# Side-chain swaps in a minibinder against a UPF0033 domain-containing protein

The target was a UPF0033 domain-containing protein from Sphingomonadaceae.

Target sequence: MVSGVVRIDARGMRCPWPAVRLAKALRGGATSVTVIADDPQAPTELASVATAANAKMEIVLDEVYPTFVVTLR

Starting binder sequence: SDEEFERISETLLRVMLAAAGASGDDLERYVSVGRRNPEAWLAIFDRGEDEAEKVTSPAEQDELAKRTAKEIIRLIKELQ

Computed backbone of the complex, before any changes:
């Protein structure tokens, strides 16, 4: 995927690593990041990073795995 | 923006230290010191994340998080 839109497959990763990956993508200039994460703590930590970035976090309802879309603005 | 970078960096520090068991006054003290030089411990995050992608065991990922947090705390103590 070109710069600006990034997908992160964080299935099997434990806290805090999915949040670290999201933050790394946002620092790198991504404007929309889709994260797949199955750690029970991931939603809380991903939300914290999204809030810090002044970004919107949405949960994708029709996916088999928990999927979060974080979009700047 | 520089402000967003700083907020994201501080959030990562809080998340990492909390995962390693820091809370309350200790957490806030470490965050306060770390705020002054975020680039130093961000490099520690980057190395830790690279390794986390290579290990498949939850126990190894948890141990890696603890080691990474210990490195960051050691750096913060040197800054005090």
């Amino acid at each position: 995927m070109v710069s600006g839109v990034v997908r992160i497959d964080a299935r099997g990763m434990r806290c805090p690593w999915p949040a670290v990956r999201l933050a790394k993508a946002l620092r790198g200039g991504a404007t929309s990041v889709t994260v797949i994460a199955d750690d029970p703590q991931a939603p809380t930590e991903l939300a914290s990073v999204a809030t810090a970035a002044n970004a919107k976090m949405e949960i994708v309802l029709d996916e088999v795995y928990p999927t979060f879309v974080v979009t700047l603005r | 923006s520089d402000e967003e970078f700083e907020r994201i960096s501080e959030t990562l520090l809080r998340v990492m230290l909390a995962a390693a068991g820091a809370s309350g006054d200790d957490l806030e003290r470490y965050v306060s010191v770390g705020r002054r030089n975020p680039e130093a411990w961000l490099a520690i995050f980057d190395r830790g994340e690279d390794e986390a992608e290579k290990v498949t065991s939850p126990a190894e990922q948890d141990e890696l998080a603890k080691r990474t947090a210990k490195e960051i705390i050691r750096l913060i103590k040197e800054l005090q």

All structures and changes in binding described here were computed, not measured.

## Binder helices 1 and 3

In round 1, swapping binder valine 15 to isoleucine made predicted binding stronger. Both side chains rested against target Glu45 from helix 1, so the extra carbon may simply have filled the same space better. Ile15 entered the working design.

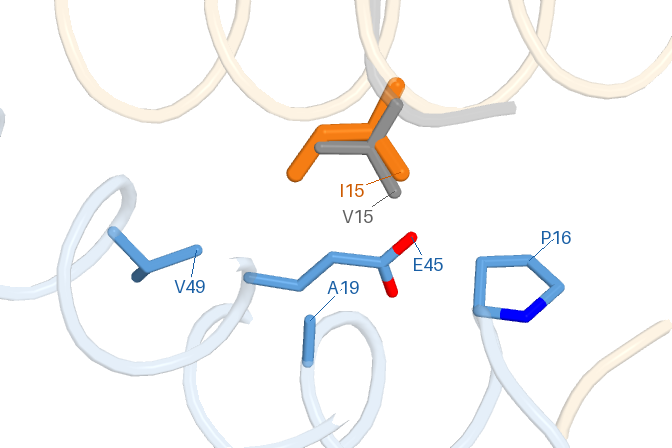
Valine 15 to isoleucine near target Pro16, Glu45 and Val49, with the old side chain gray, the new one orange and target residues blue. Throughout, dashed lines are the polar contacts of just the one model drawn; some don't hold up in repeat predictions, and the text doesn't count them.

Round 2 combined phenylalanine 45 to histidine with aspartate 46 to proline, and the predicted affinity roughly equaled that of the working design. In helix 3, Phe45 had lain against target Val20, whereas histidine only grazed the surface. Proline gave up Asp46's salt bridge to target Arg27, and binder Asp50 lost its bridge to target Lys24. New helix 1 contacts with target Arg27 and Pro16 may have compensated. Neither swap was kept.

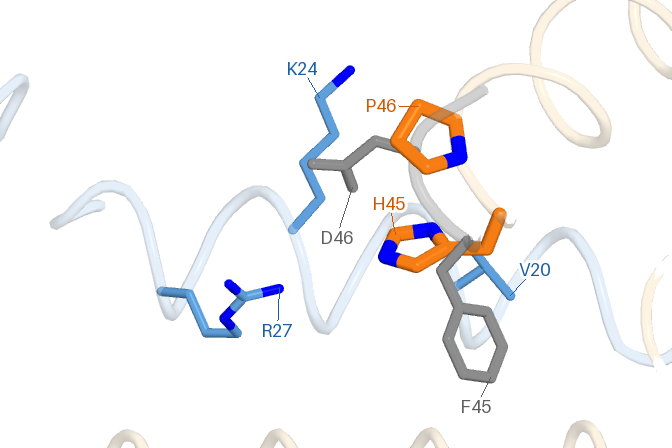
Phenylalanine 45 to histidine and aspartate 46 to proline, with target Val20, Lys24 and Arg27.

With glutamate 49 to leucine applied in round 3, modelled binding was maintained. This helix 3 glutamate had touched target Trp17, Val20 and Arg21 and formed salt bridges with Arg21 and Lys24. Leucine preserved the packing without the charge, suggesting that nonpolar contact could stand in for the bridges. Glu49 stayed.

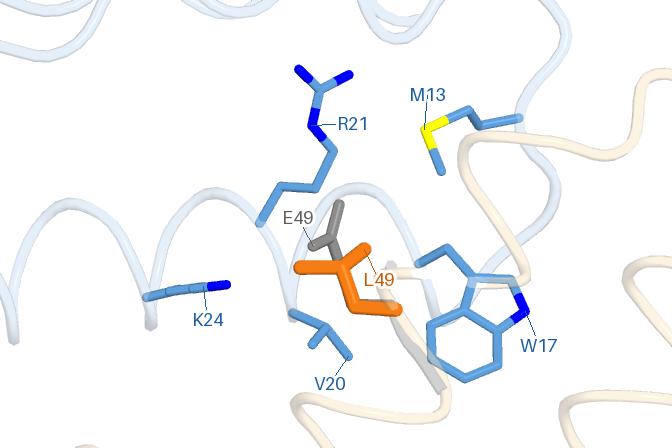
Glutamate 49 to leucine, with target Trp17, Val20, Arg21 and Lys24.

In round 4, isoleucine 15 to arginine together with alanine 65 to leucine gave a binder predicted to bind worse. Arg15 added a salt bridge to target Glu45 and reached Pro16, while Leu65 in helix 4 met target Pro16 and Trp17 as alanine had. Binder Thr11 lost touch with target Val49. Either larger side chain could have crowded the interface, and both were dropped.

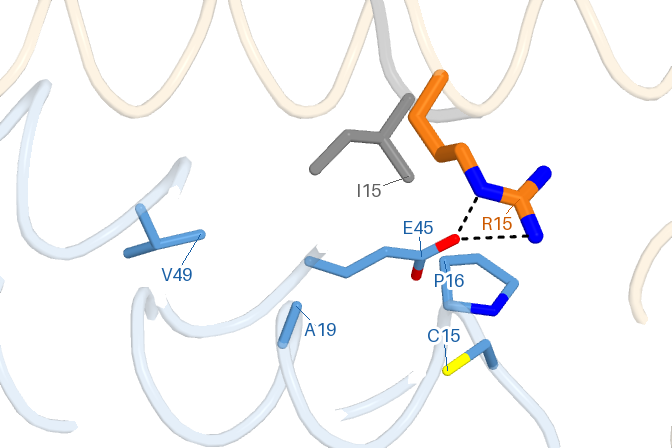
Isoleucine 15 to arginine, with target Pro16, Glu45 and Val49.

Carrying phenylalanine 45 to histidine alone, the round 5 complex was computed to be about as stable as the working design. Histidine again made only faint contact with target Val20, so the phenyl ring seemed dispensable. The swap was not retained.

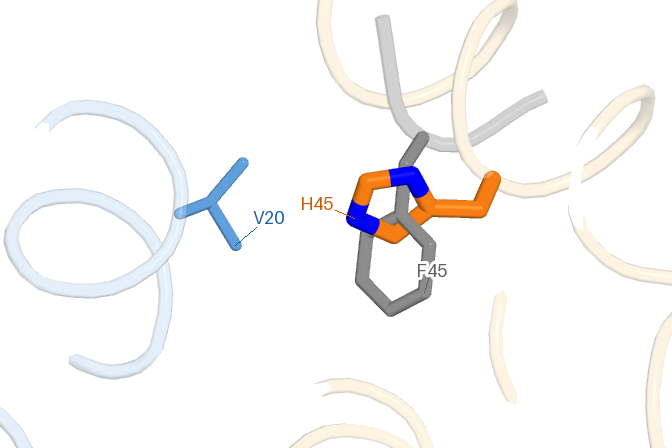
Phenylalanine 45 to histidine beside target Val20.

## The start of helix 1 and the surroundings of target Trp17

In round 6, glutamate 4 to arginine made predicted binding much stronger. Both residues lay against target Ala53, and arginine formed no new salt bridge. Binder Ile8 and Leu12 traded contact with target Ala23 for Arg27 and Ala19, respectively, and binder Asp46 reached target Lys24. The longer side chain may have seated helix 1 better, but these small shifts did not explain so large a gain. Arg4 joined the working design.

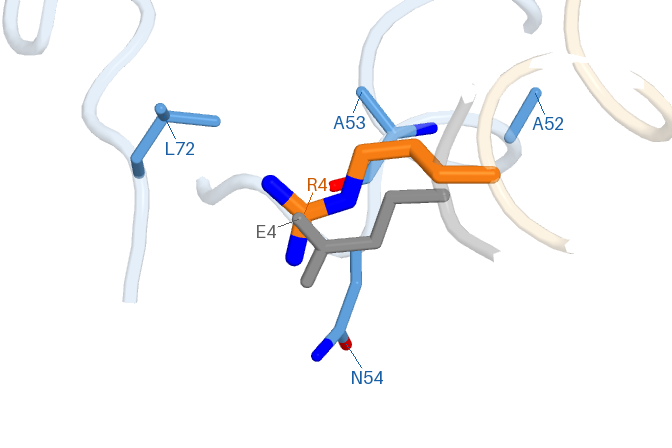
Glutamate 4 to arginine, with target Ala52, Ala53, Asn54 and Leu72.

The predicted affinity conferred by glutamate 49 to proline in round 7 trailed far behind that of the working design. Proline touched target Val20, Arg21 and Lys24 but lost Trp17 and the salt bridges. Since leucine had been tolerated without those bridges, likelier causes were the missing tryptophan contact and distortion of helix 3, as proline cannot donate a backbone hydrogen bond. The swap was discarded.

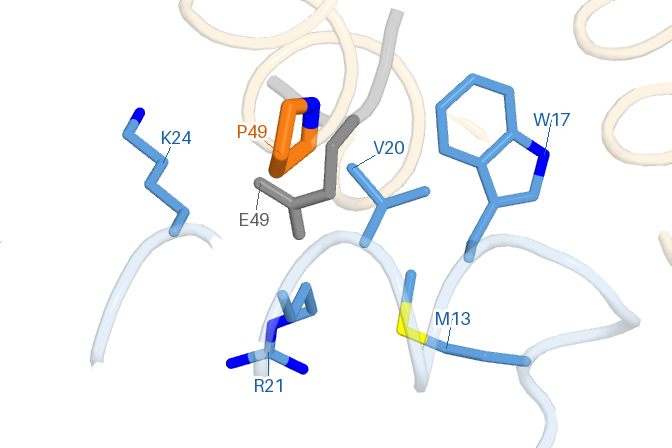
Glutamate 49 to proline, with target Trp17, Val20, Arg21 and Lys24.

With isoleucine 15 to arginine and alanine 65 to serine applied in round 8, modelled binding was reduced. Arg15 again bridged to target Glu45, and binder Thr11 again lost target Val49. Ser65 replaced alanine's packing on target Trp17 with hydrogen bonds to that residue and the Cys15 backbone. Such polar bonds may not have repaid the cost of shedding water. Arg15 was common to rounds 4 and 8 but was never tested alone, so its share was uncertain. Neither swap was adopted.

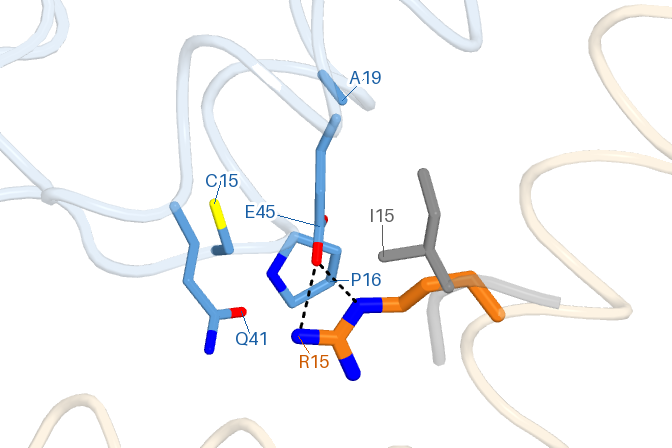
Isoleucine 15 to arginine, with target Cys15, Pro16 and Glu45.

## Binder residues facing target Arg14, Arg21 and Lys24

In round 9, glutamate 53 to leucine yielded a binder expected to bind worse. Leucine still lay against target Arg21 from helix 3 but could not form glutamate's salt bridge, and binder Glu49 lost its bridge to that arginine too. The charged group was plausibly left short of polar partners. Glu53 remained.

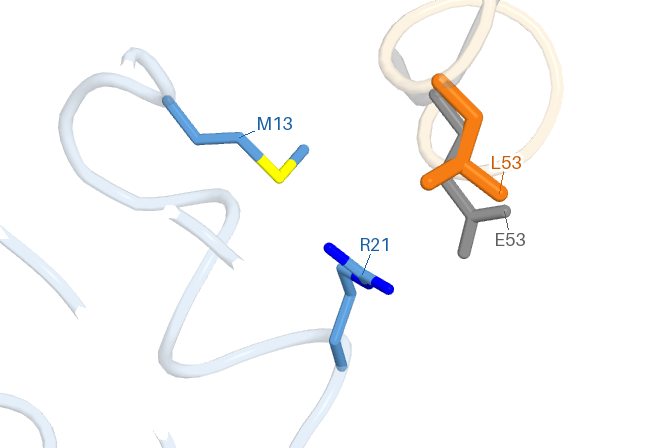
Glutamate 53 to leucine, with target Met13 and Arg21.

Carrying aspartate 62 to histidine, the round 10 complex appeared less stable in the model than the working design. From helix 4, Asp62 had packed and formed a salt bridge with Arg14 in a target loop, while histidine made no lasting target contact. The lost bridge, a poorly accommodated ring, or both could have been responsible. The swap was set aside.

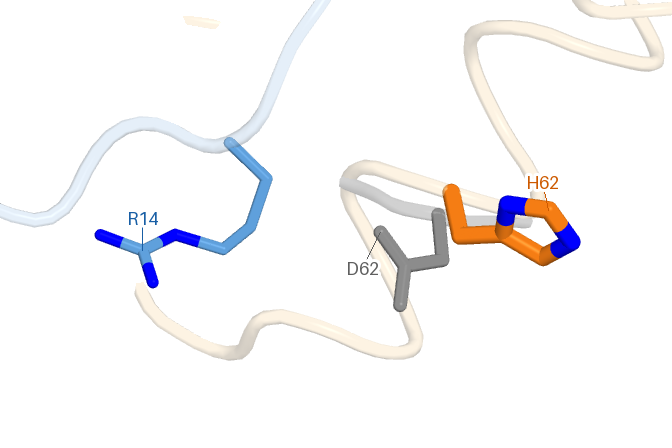
Aspartate 62 to histidine beside target Arg14.

In round 11, aspartate 50 to glutamine made predicted binding weaker. The helix 3 aspartate had formed a salt bridge with target Lys24, which the neutral amide only brushed. This suggested that negative charge was useful here, although the bridge had vanished without net cost in round 2. Asp50 was retained.

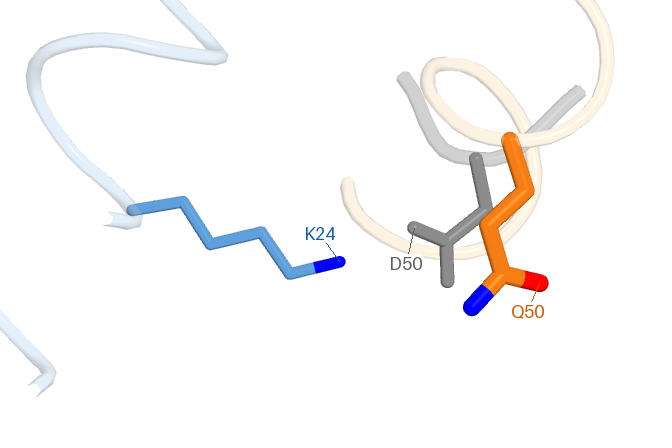
Aspartate 50 to glutamine beside target Lys24.

Round 12 paired glutamate 49 to serine with aspartate 50 to histidine, and the computed affinity fell below that of the working design. The short serine kept only target Trp17 among its partners, and histidine had no steady hold on the target. Target Lys24 thus lost its bridges to both positions, and packing on Val20 and Arg21 thinned. The individual effects could not be separated, and both swaps were dropped.

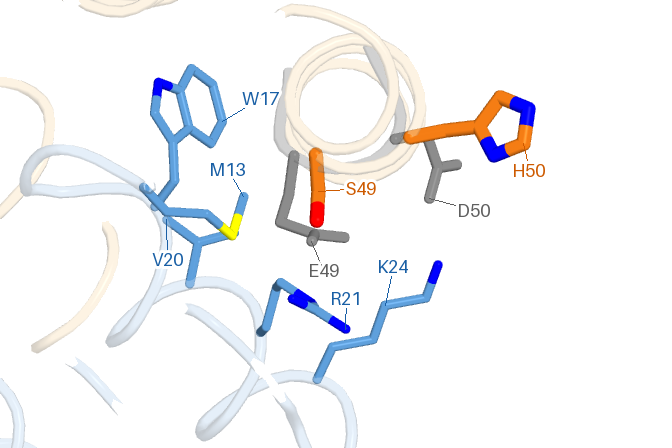
Glutamate 49 to serine and aspartate 50 to histidine, with target Trp17, Val20, Arg21 and Lys24.

With glutamate 53 to aspartate applied in round 13, binding was predicted to be reduced. Aspartate kept the salt bridge to target Arg21 but no longer packed against it, and binder Asp46 lost its bridge to target Arg27. Charge alone therefore seemed insufficient, perhaps because the shorter side chain drew the interface into a poorer arrangement. The working design was unchanged.

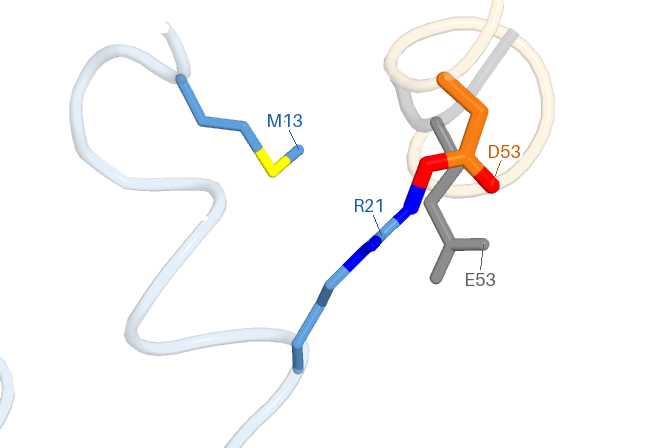
Glutamate 53 to aspartate, with target Met13 and Arg21.

## Target Val20 and the polar edges

In round 14, leucine 12 to threonine with phenylalanine 45 to leucine produced a binder predicted to bind better. Leu12 had touched target Ala19 and Val20, whereas Thr12 met Ala23, and Leu45 preserved the Val20 contact. Binder Met16 also reached target Val20, while binder Thr11 replaced Ile8 against target Ala52. The smaller pair may have let the helices settle more closely, though neither swap could be credited alone. Both entered the working design.

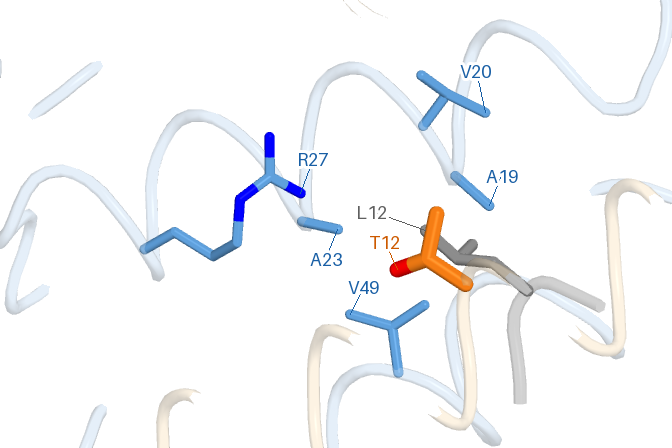
Leucine 12 to threonine, with target Ala19, Val20 and Ala23.

Carrying glutamate 53 to glutamine, the round 15 complex was modelled to be about as stable as the working design. Glutamine lay along target Arg21 without a salt bridge. Taken with the leucine and aspartate results, this suggested that length and a polar tip together mattered more than charge. Glu53 was left in place.

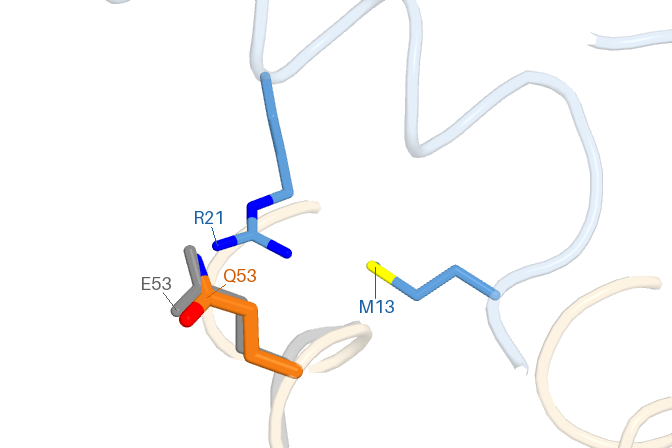
Glutamate 53 to glutamine, with target Met13 and Arg21.

In round 16, threonine 12 to leucine combined with glutamine 61 to glutamate made predicted binding weaker. The restored Leu12 touched target Val20 as well as Ala23, while binder Met16 lost Val20 and Thr11 lost target Ala52, reversing gains from round 14. In helix 4, Glu61 kept glutamine's hydrogen bonds to target Trp17 and the Arg14 backbone, but stopped packing on Arg14 and formed no salt bridge. Either swap could have contributed, and neither was kept.

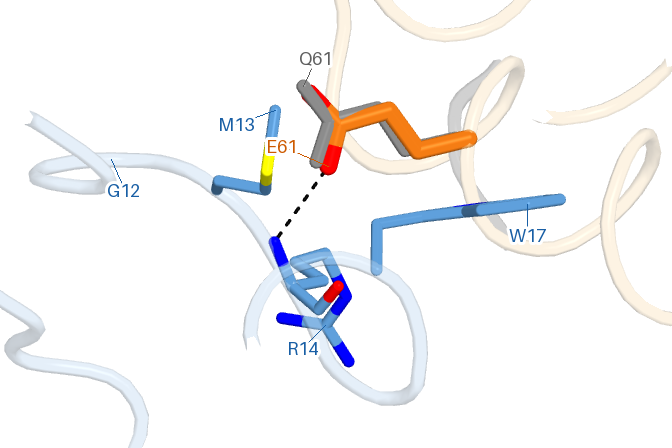
Glutamine 61 to glutamate, with target Gly12, Met13, Arg14 and Trp17.

The predicted affinity conferred by arginine 7 to asparagine in round 17 roughly matched that of the working design. Asparagine still touched target Ala52 from helix 1 but lacked arginine's hydrogen bond to its backbone, so that bond seemed to add little. Arg7 stayed.

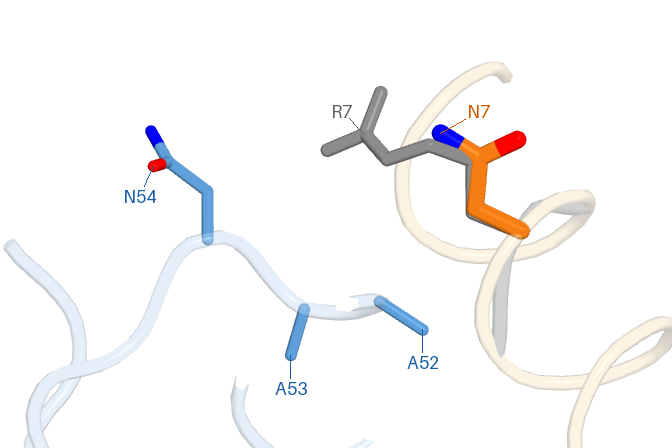
Arginine 7 to asparagine, with target Ala52, Ala53 and Asn54.

With aspartate 62 to serine applied in round 18, computed binding was maintained. Like histidine, serine lost the packing and salt bridge with target Arg14. The bridge therefore appeared dispensable, and the earlier penalty may have reflected histidine's bulk, although the working design had changed in between. The swap was not adopted.

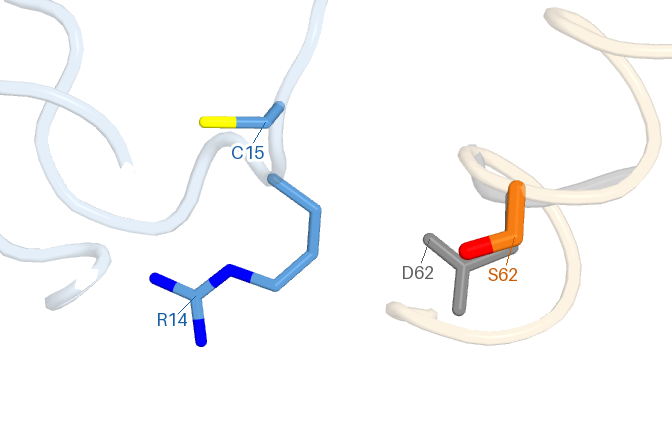
Aspartate 62 to serine, with target Arg14 and Cys15.

## What the predictions favored

The best design was that of round 14, carrying Arg4, Thr12, Ile15 and Leu45. It was predicted to bind far better than the starting binder, with a confidently modelled interface.

Final binder sequence: SDERFERISETTLRIMLAAAGASGDDLERYVSVGRRNPEAWLAILDRGEDEAEKVTSPAEQDELAKRTAKEIIRLIKELQ

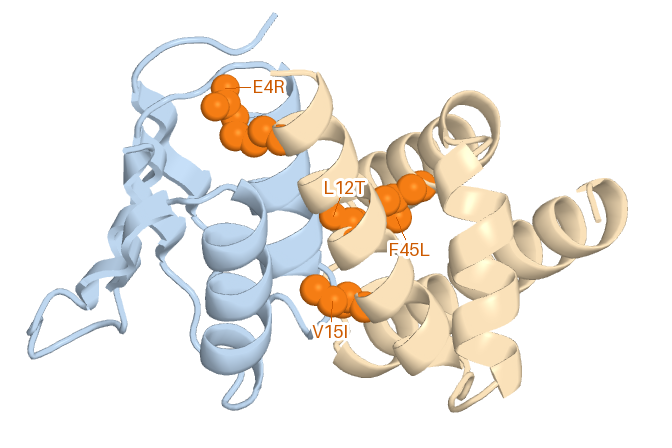
The whole final complex, with the target pale blue, the binder pale orange and side chains that differ from the start as orange spheres.

On binder helix 1, the predictions favored arginine at position 4, against target Ala53 and Leu72, and isoleucine at 15, against target Pro16 and Glu45. Around target Val20 and Ala23, they favored the smaller Thr12 and Leu45 as a pair. Target Trp17 was covered by binder Glu49, Ala52, Gln61, Leu64, Ala65 and Thr68, although positions 52, 64 and 68 were never varied.

Facing target Arg21 and Lys24, the models preferred a side chain long enough to pack at binder position 49 (glutamate or leucine), aspartate at 50, and a long polar residue at 53 (glutamate or glutamine). The hydrogen bond from binder Arg7 and the salt bridge from Asp62 appeared optional.

The predictions argued most strongly against proline at binder position 49, and also against glutamine at 50, leucine or aspartate at 53, and histidine at 62. Arginine at 15 with leucine or serine at 65, serine at 49 with histidine at 50, and leucine at 12 with glutamate at 61 were disfavored as pairs. Overall, the models seemed to reward side chains of fitting size and shape more than added salt bridges.